# Side-chain replacements in a nanobody against an acyl carrier protein

The target is an acyl carrier protein from Prosthecobacter.

Target sequence: MLPASDLSPGAMIELVRETVLPDLPAEFSPEADFFEAGLDSMGVMQLVMYLEERFGKKVEPSELSRANFRSGQAMAALVMGQAKGA

Starting nanobody, numbered sequentially: EVQLVESGGGLVQPGGSLTLSCAASGFISSRSIMAWYRQAPGKKRELVAGIIYNGLALYMDSVKGRFTISRDNAKNSVYLQMNSLRAEDTAVYYCATGPLERGGRYLRGGNTLWGQGTLVTVSS

A model of the two together, with the target as the first chain:
Amino acid sequence: MLPASDLSPGAMIELVRETVLPDLPAEFSPEADFFEAGLDSMGVMQLVMYLEERFGKKVEPSELSRANFRSGQAMAALVMGQAKGA
Amino acid sequence: EVQLVESGGGLVQPGGSLTLSCAASGFISSRSIMAWYRQAPGKKRELVAGIIYNGLALYMDSVKGRFTISRDNAKNSVYLQMNSLRAEDTAVYYCATGPLERGGRYLRGGNTLWGQGTLVTVSS
């Protein structure tokens, strides 16, 4: 894996640490719960704006859930739902 | 300087409805998040609902289907329509906006702008 993927769980964790949870440890598993680490609903709304800005992902009302923002893995899956397959 | 002013609280019976309003008395960035929080006596302040510039909204589980947040960008105002009110909804409701900037840190608790609150009492 030469370059980091913008759609990976790791890229999502990095985004969250850079913006809303600056105290996340460098080793934060893809399944670890962001809400247990201090993410709150204001942070989720900030992340919605960043996902649009960086990835072009327009979060739909049906996609705005704690489950979709719970972890790096969940956020990566959310963004990939809009990614081109080929 | 920006101030948030809430209104619309009052005494209401269970099953009743109220509309809360929050007006900003100054410039608020189009990228600001507007939210309603509430605090019951002896409890921590908790988020009720939030809304961003394009109308996308988030709700706490216990109010979904009963409360609706909306935003009037022309008036720099946010509203909370509260239906099917229950005794557990009794609290002081606060309007809040984050001073979050593009690319900046969200500073939990410390840099959020808060209104003075409006009391909602749900009692028979």

All structures and outcomes here are computed predictions, with no experimental check.

## Y to F at position 106

Binder Y106, in CDR3, touches target V20 and M42 and shares a backbone hydrogen bond with target T19. With phenylalanine, the prediction comes out about level, so the starting design remains the baseline. F106 keeps only the M42 contact, suggesting that the other two add little.

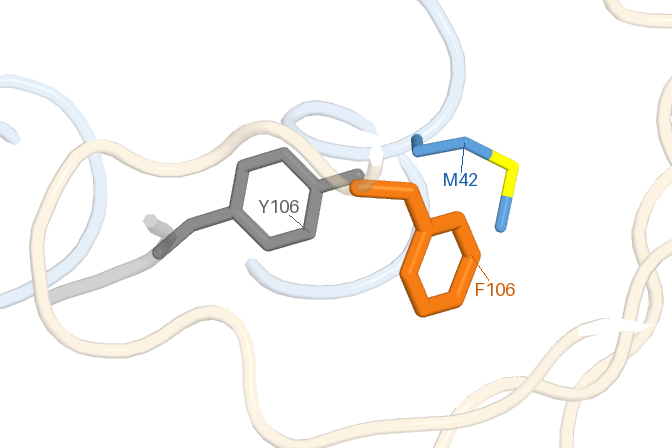
Y to F at position 106 near target M42, with the old side chain gray, the new one orange and target residues blue. These views use one predicted model apiece and draw its polar contacts as dashes; a bond that most other predictions lack is treated as absent in the text.

## I to R at position 52

Arginine replaces a CDR2 isoleucine that rests against target M45 and M49. The variant comes out far behind in the prediction. It has no reliable pose, probably because a long, charged side chain suits these nonpolar methionines poorly.

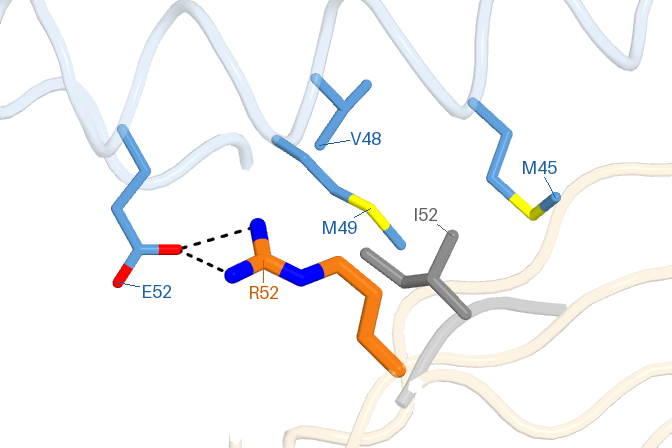
I to R at position 52, with target M45, V48, M49 and E52.

## I to M at position 33

In CDR1, I33 sits among target M42, M45, Q46 and M49. Methionine here comes out behind, and the binder cannot be placed with confidence. Both residues are nonpolar, so hydrophobicity alone seems insufficient.

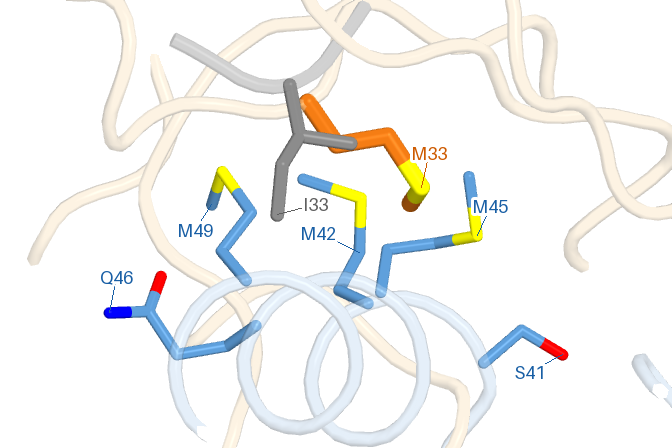
I to M at position 33, overlaid on the baseline pose near target M42, M45, Q46 and M49.

## I to Y at position 33

The same isoleucine, touching three target methionines and Q46, becomes tyrosine. This variant roughly ties and is not kept. In a shifted pose, Y33 retains all but M45, which binder L56 picks up, while binder L100 leaves target Q46. The interface appears to accommodate the ring by trading contacts.

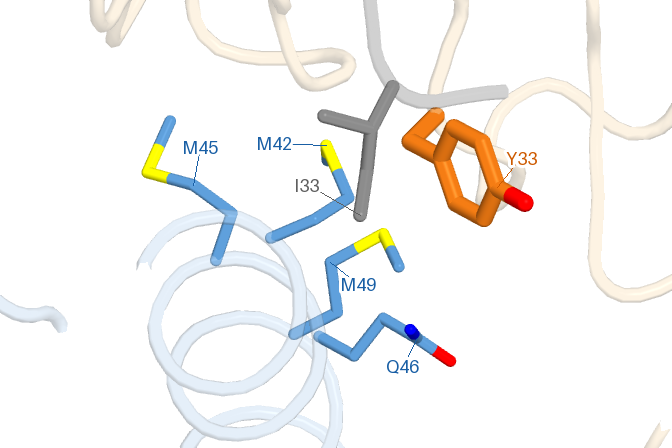
I to Y at position 33, among target M42, M45, Q46 and M49.

## E to G at position 101

Glycine replaces a CDR3 glutamate that only grazes target Q46 and Y50. The variant comes out ahead in the prediction and becomes the baseline.

G101 merely brushes target D40 and M42, but the pose moves. Binder L47 gains target M42, binder I52 reaches target V48, and binder Y53 leans on target E52. Binder L100 no longer nestles against target Q46, and binder Y106 releases target T19 and V20. Removing a negative charge near an acidic target may help, as may a more flexible loop; this variant cannot separate the two.

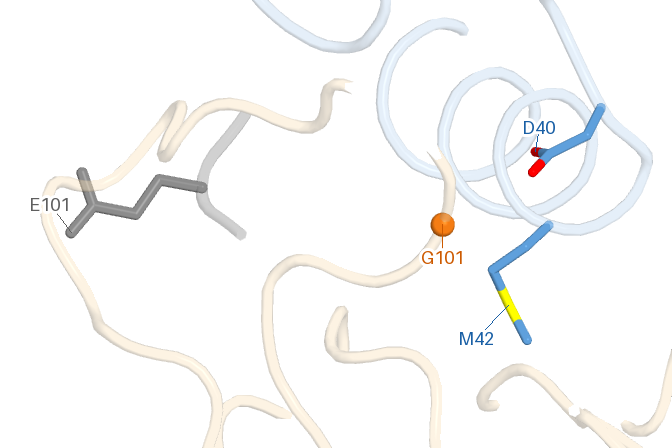
E to G at position 101, in the new pose beside target D40 and M42.

## Y to L at position 106

Binder Y106 now has no persistent target contact. Leucine in its place falls behind the new baseline, with an uncertain pose. The contacts do not explain the loss.

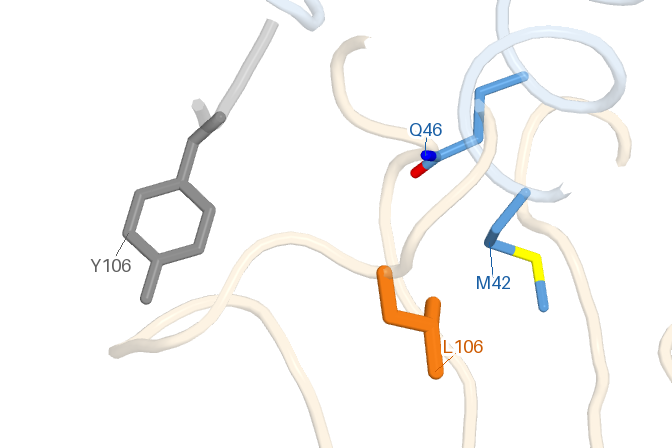
Y to L at position 106, overlaid on the baseline pose near target M42 and Q46.

## L to V at position 56

L56 of CDR2 lies against a nonpolar patch formed by target M45, V48, P61 and L64. Shortening it to valine puts the variant behind. No dependable pose emerges, and valine may lack the reach to span this patch from helix to loop.

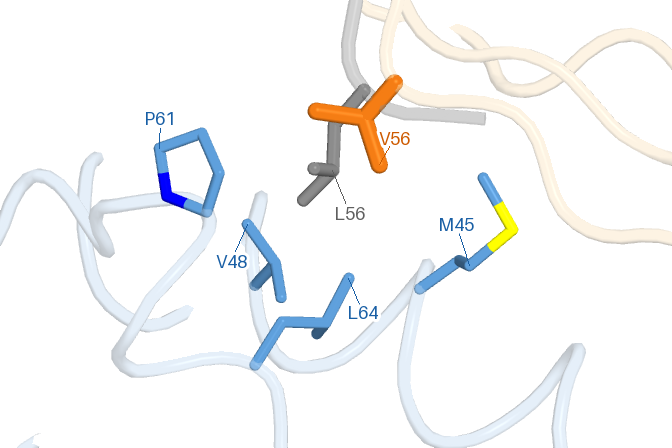
L to V at position 56, with target M45, V48, P61 and L64.

## G to V at position 103

Valine replaces a CDR3 glycine with no lasting hold on the target. The prediction places this variant far behind and leaves its pose unresolved. Lost contacts cannot account for that; perhaps the loop needs a backbone turn that glycine allows and valine resists.

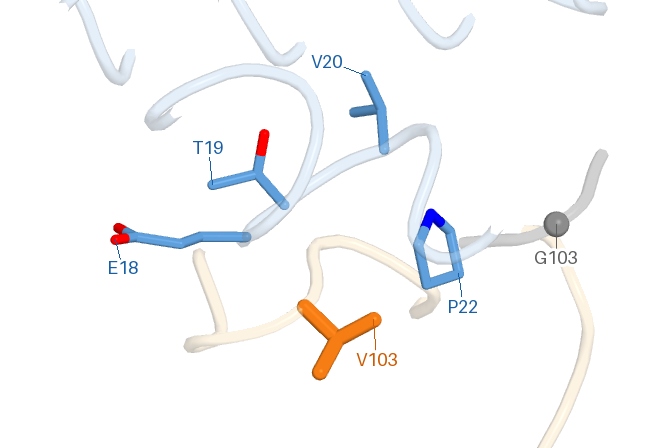
G to V at position 103, overlaid on the baseline pose near target E18, T19, V20 and P22.

## I to E at position 33

Binder I33, still touching target M42, M45, Q46 and M49, becomes glutamate. This comes out far behind, without a trustworthy pose. Burying a carboxylate among methionines likely strips it of water while offering no compensating charge.

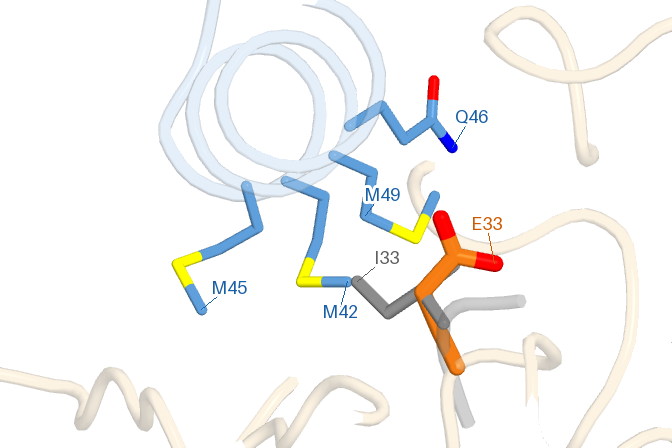
I to E at position 33, among target M42, M45, Q46 and M49.

## R to H at position 108

R108 in CDR3 makes no consistent target contact. Histidine leaves the prediction about even and is not adopted. H108 skims target Y50, while binder I52 loses target V48 and binder L100 loses a backbone hydrogen bond to target Q46, apparently at little cost.

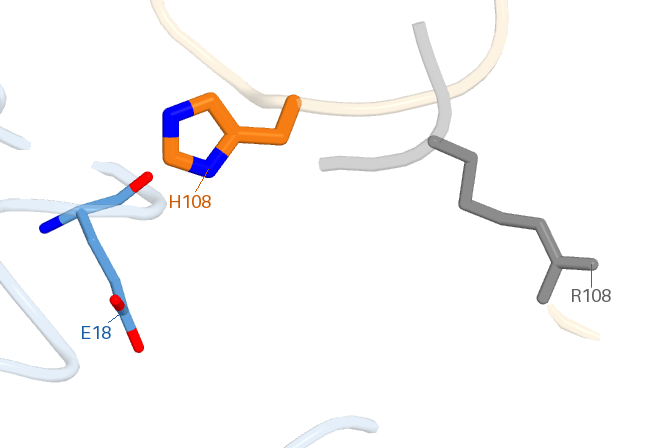
R to H at position 108, in the new pose with target E18.

## R to K at position 105

Lysine replaces another CDR3 arginine without a regular target partner. The variant finishes about level, and the baseline stands. K105 is equally unengaged, and binder L56 slips off target V48. The particular shape of arginine seems unnecessary here.

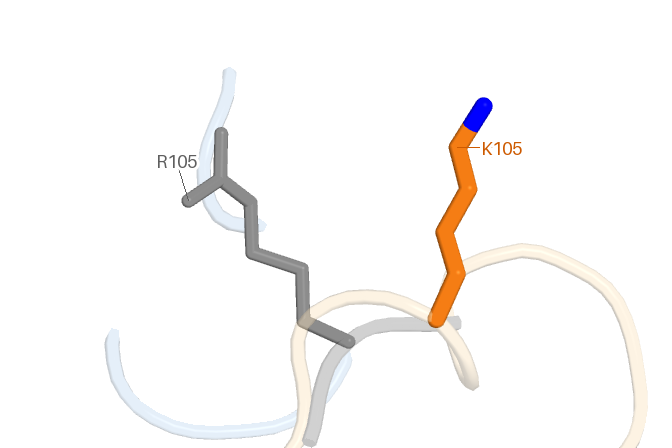
R to K at position 105, with no target residue near enough to draw.

## R to S at position 105

The same unengaged arginine becomes a small, neutral serine. Neither design comes out clearly ahead, so arginine stays. S105 finds no stable partner either, although the pose shifts, adding some framework contacts and shedding others. Positive charge at this position appears dispensable.

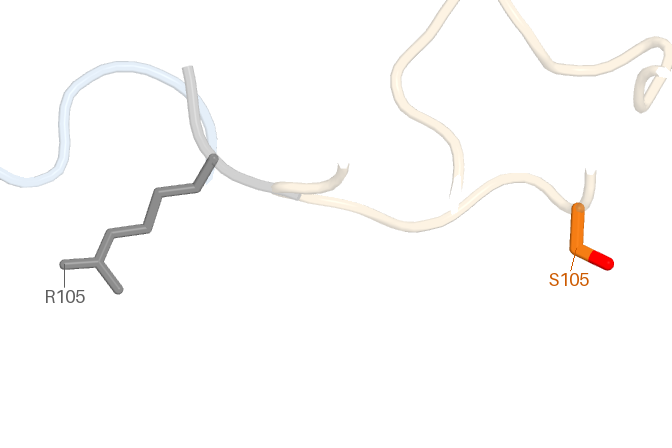
R to S at position 105, with no target residue within drawing range.

## I to T at position 52

Binder I52 contacts target M45, V48 and M49 in this baseline. With threonine, the variant comes out behind and its placement is unsure. Threonine keeps the branching but is smaller and polar, probably a poorer match for this greasy surface.

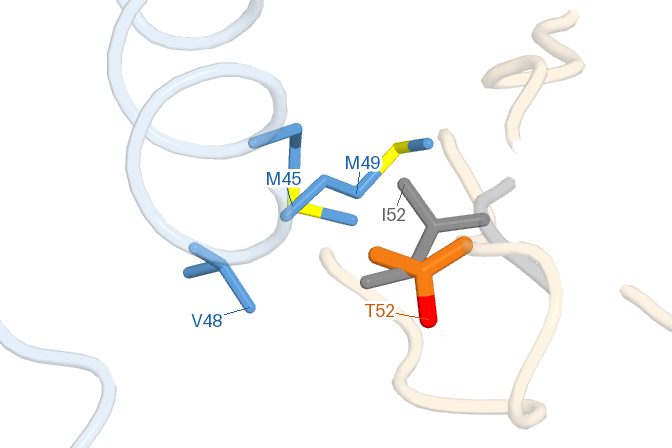
I to T at position 52, with target M45, V48 and M49.

## I to V at position 33

Valine trims one carbon from binder I33, which meets target M42, M45, Q46 and M49. The result is a near tie, and isoleucine is retained. V33 keeps all but M49 in a shifted pose. Since valine and tyrosine are tolerated while methionine and glutamate are not, the site may prefer uncharged side chains of limited flexibility.

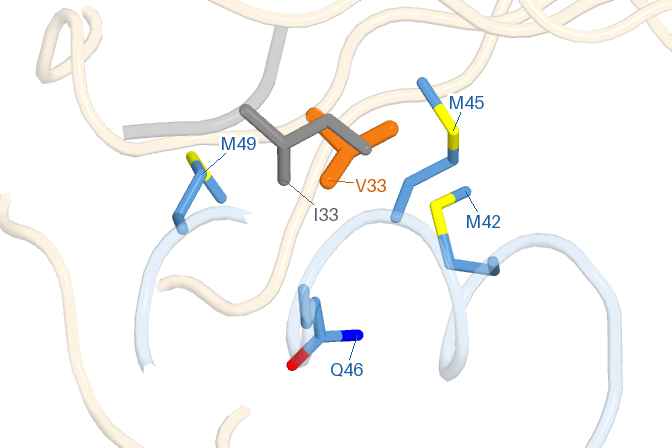
I to V at position 33, among target M42, M45, Q46 and M49.

## R to L at position 31

R31 in CDR1 forms a salt bridge with target E52. The leucine variant trails in the prediction and has no well-defined pose. Leucine cannot pair with glutamate, so the missing charge is a plausible cause.

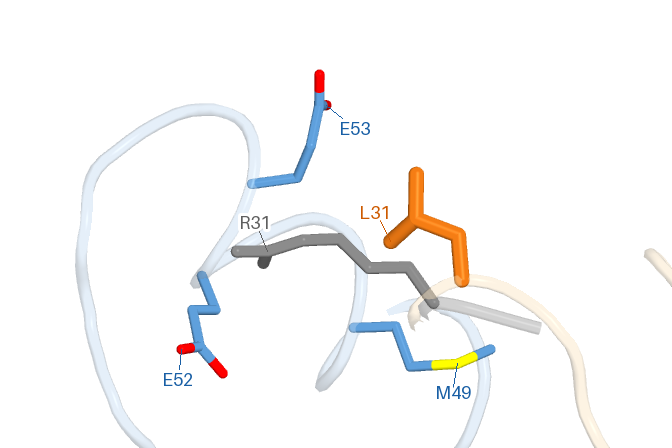
R to L at position 31, near target M49, E52 and E53.

## G to V at position 98

Valine replaces a CDR3 glycine in faint contact with target Q46. This variant comes out far ahead and becomes the baseline, carrying G101 with it.

V98 settles against target M42, and the pose adjusts. Binder R31 gains a salt bridge to target E53, binder L47 meets target S41, and binder L56 reaches target V59. In exchange, binder I52 leaves target M45 and V48, and binder Y53 leaves target M49. Valine probably fills space beside M42 that glycine leaves empty, and may also steady the loop.

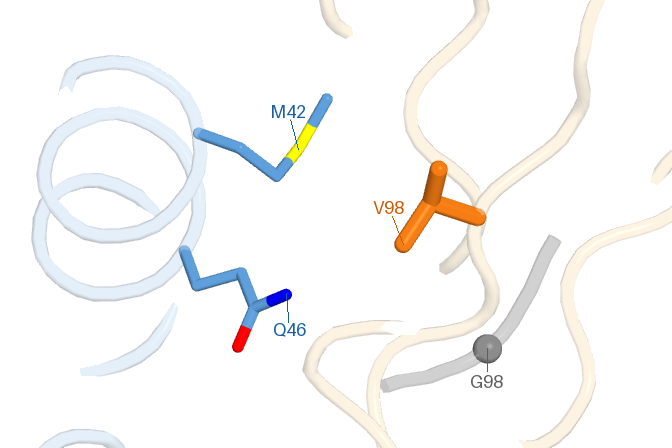
G to V at position 98, with target M42 and Q46.

## V to Q at position 98

Binder V98, resting on target M42, becomes glutamine. The prediction puts it far behind. Q98 still touches M42 and adds a hydrogen bond to target Q46, but binder L100 loses its contact with Q46 and binder Y53 its packing against target E52. The new bond seemingly cannot repay the cost of a longer, polar group here.

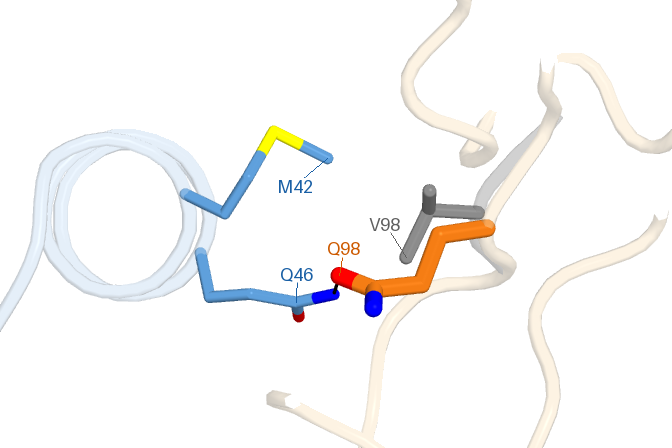
V to Q at position 98, beside target M42 and Q46.

## G to F at position 50

G50 of CDR2 scarcely reaches target M45. Phenylalanine here comes out far behind. The ring does contact M45, but the pose shifts, separating binder R31, L47 and L58 from target E53, M42 and V44 respectively. Its bulk likely displaces the binder, and new contacts from binder Y106 do not compensate.

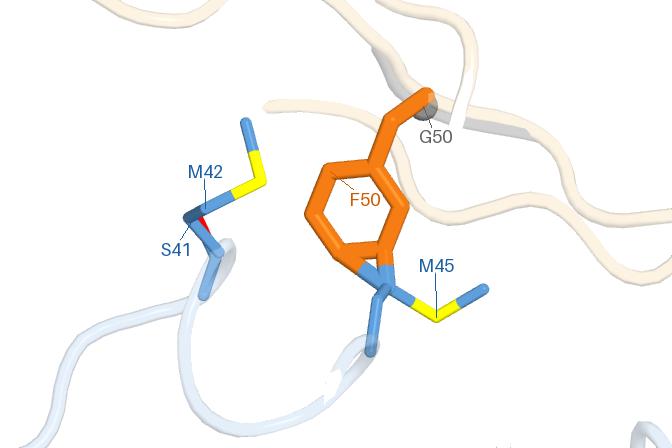
G to F at position 50, with target S41, M42 and M45.

## I to T at position 52, alongside V98

Binder I52 now lies against only target M49. Threonine again comes out behind. T52 keeps that contact, but binder Y53 loses both its hydrogen bond and its packing with target E52, while binder Y106 gains target T19 and V20. Isoleucine may help position its neighbour as well as cover methionine.

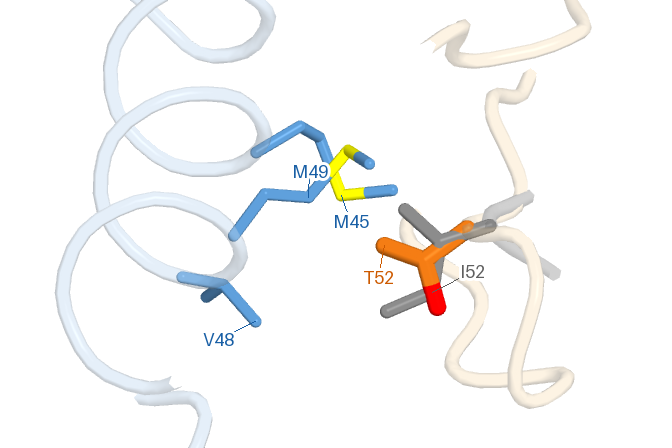
I to T at position 52, near target M45, V48 and M49.

## The resulting design

The best design combines E to G at position 101 with G to V at position 98. It comes out far ahead of the start, with a confidently predicted interface.

Final sequence: EVQLVESGGGLVQPGGSLTLSCAASGFISSRSIMAWYRQAPGKKRELVAGIIYNGLALYMDSVKGRFTISRDNAKNSVYLQMNSLRAEDTAVYYCATVPLGRGGRYLRGGNTLWGQGTLVTVSS

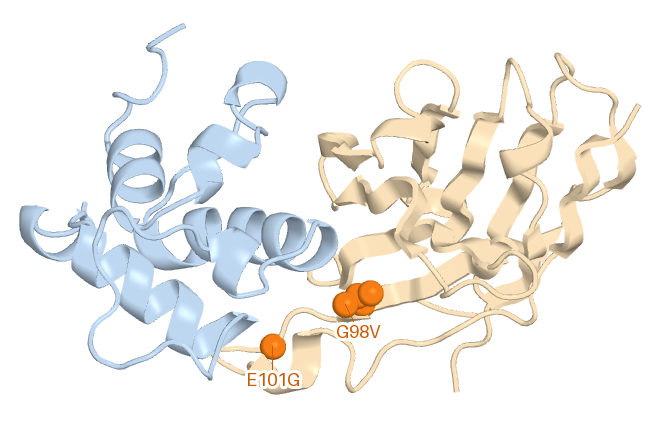
The final complex, with the target pale blue, the binder pale orange and the replacements at positions 98 and 101 as orange spheres.

## What this target wants

The predictions favor nonpolar cover for target M42, M45 and M49, supplied by binder I33, Y37, L47, I52, L58, V98 and L100, with binder L56 reaching target V59, P61 and L64. They prefer valine at binder position 98, isoleucine at 52 and leucine at 56, while 33 accepts isoleucine, valine or tyrosine.

Polar contacts complete the modelled interface: binder R31 pairs with target E53, binder Y53 hydrogen-bonds to target E52, and the backbone of binder G101 bonds to target Y50. Binder positions 105 and 108 tolerate the replacements tried.

On the binder, the predictions disfavor glutamate or methionine at 33, arginine or threonine at 52, glutamine at 98, leucine at 31 or 106, and added bulk at G50 or G103.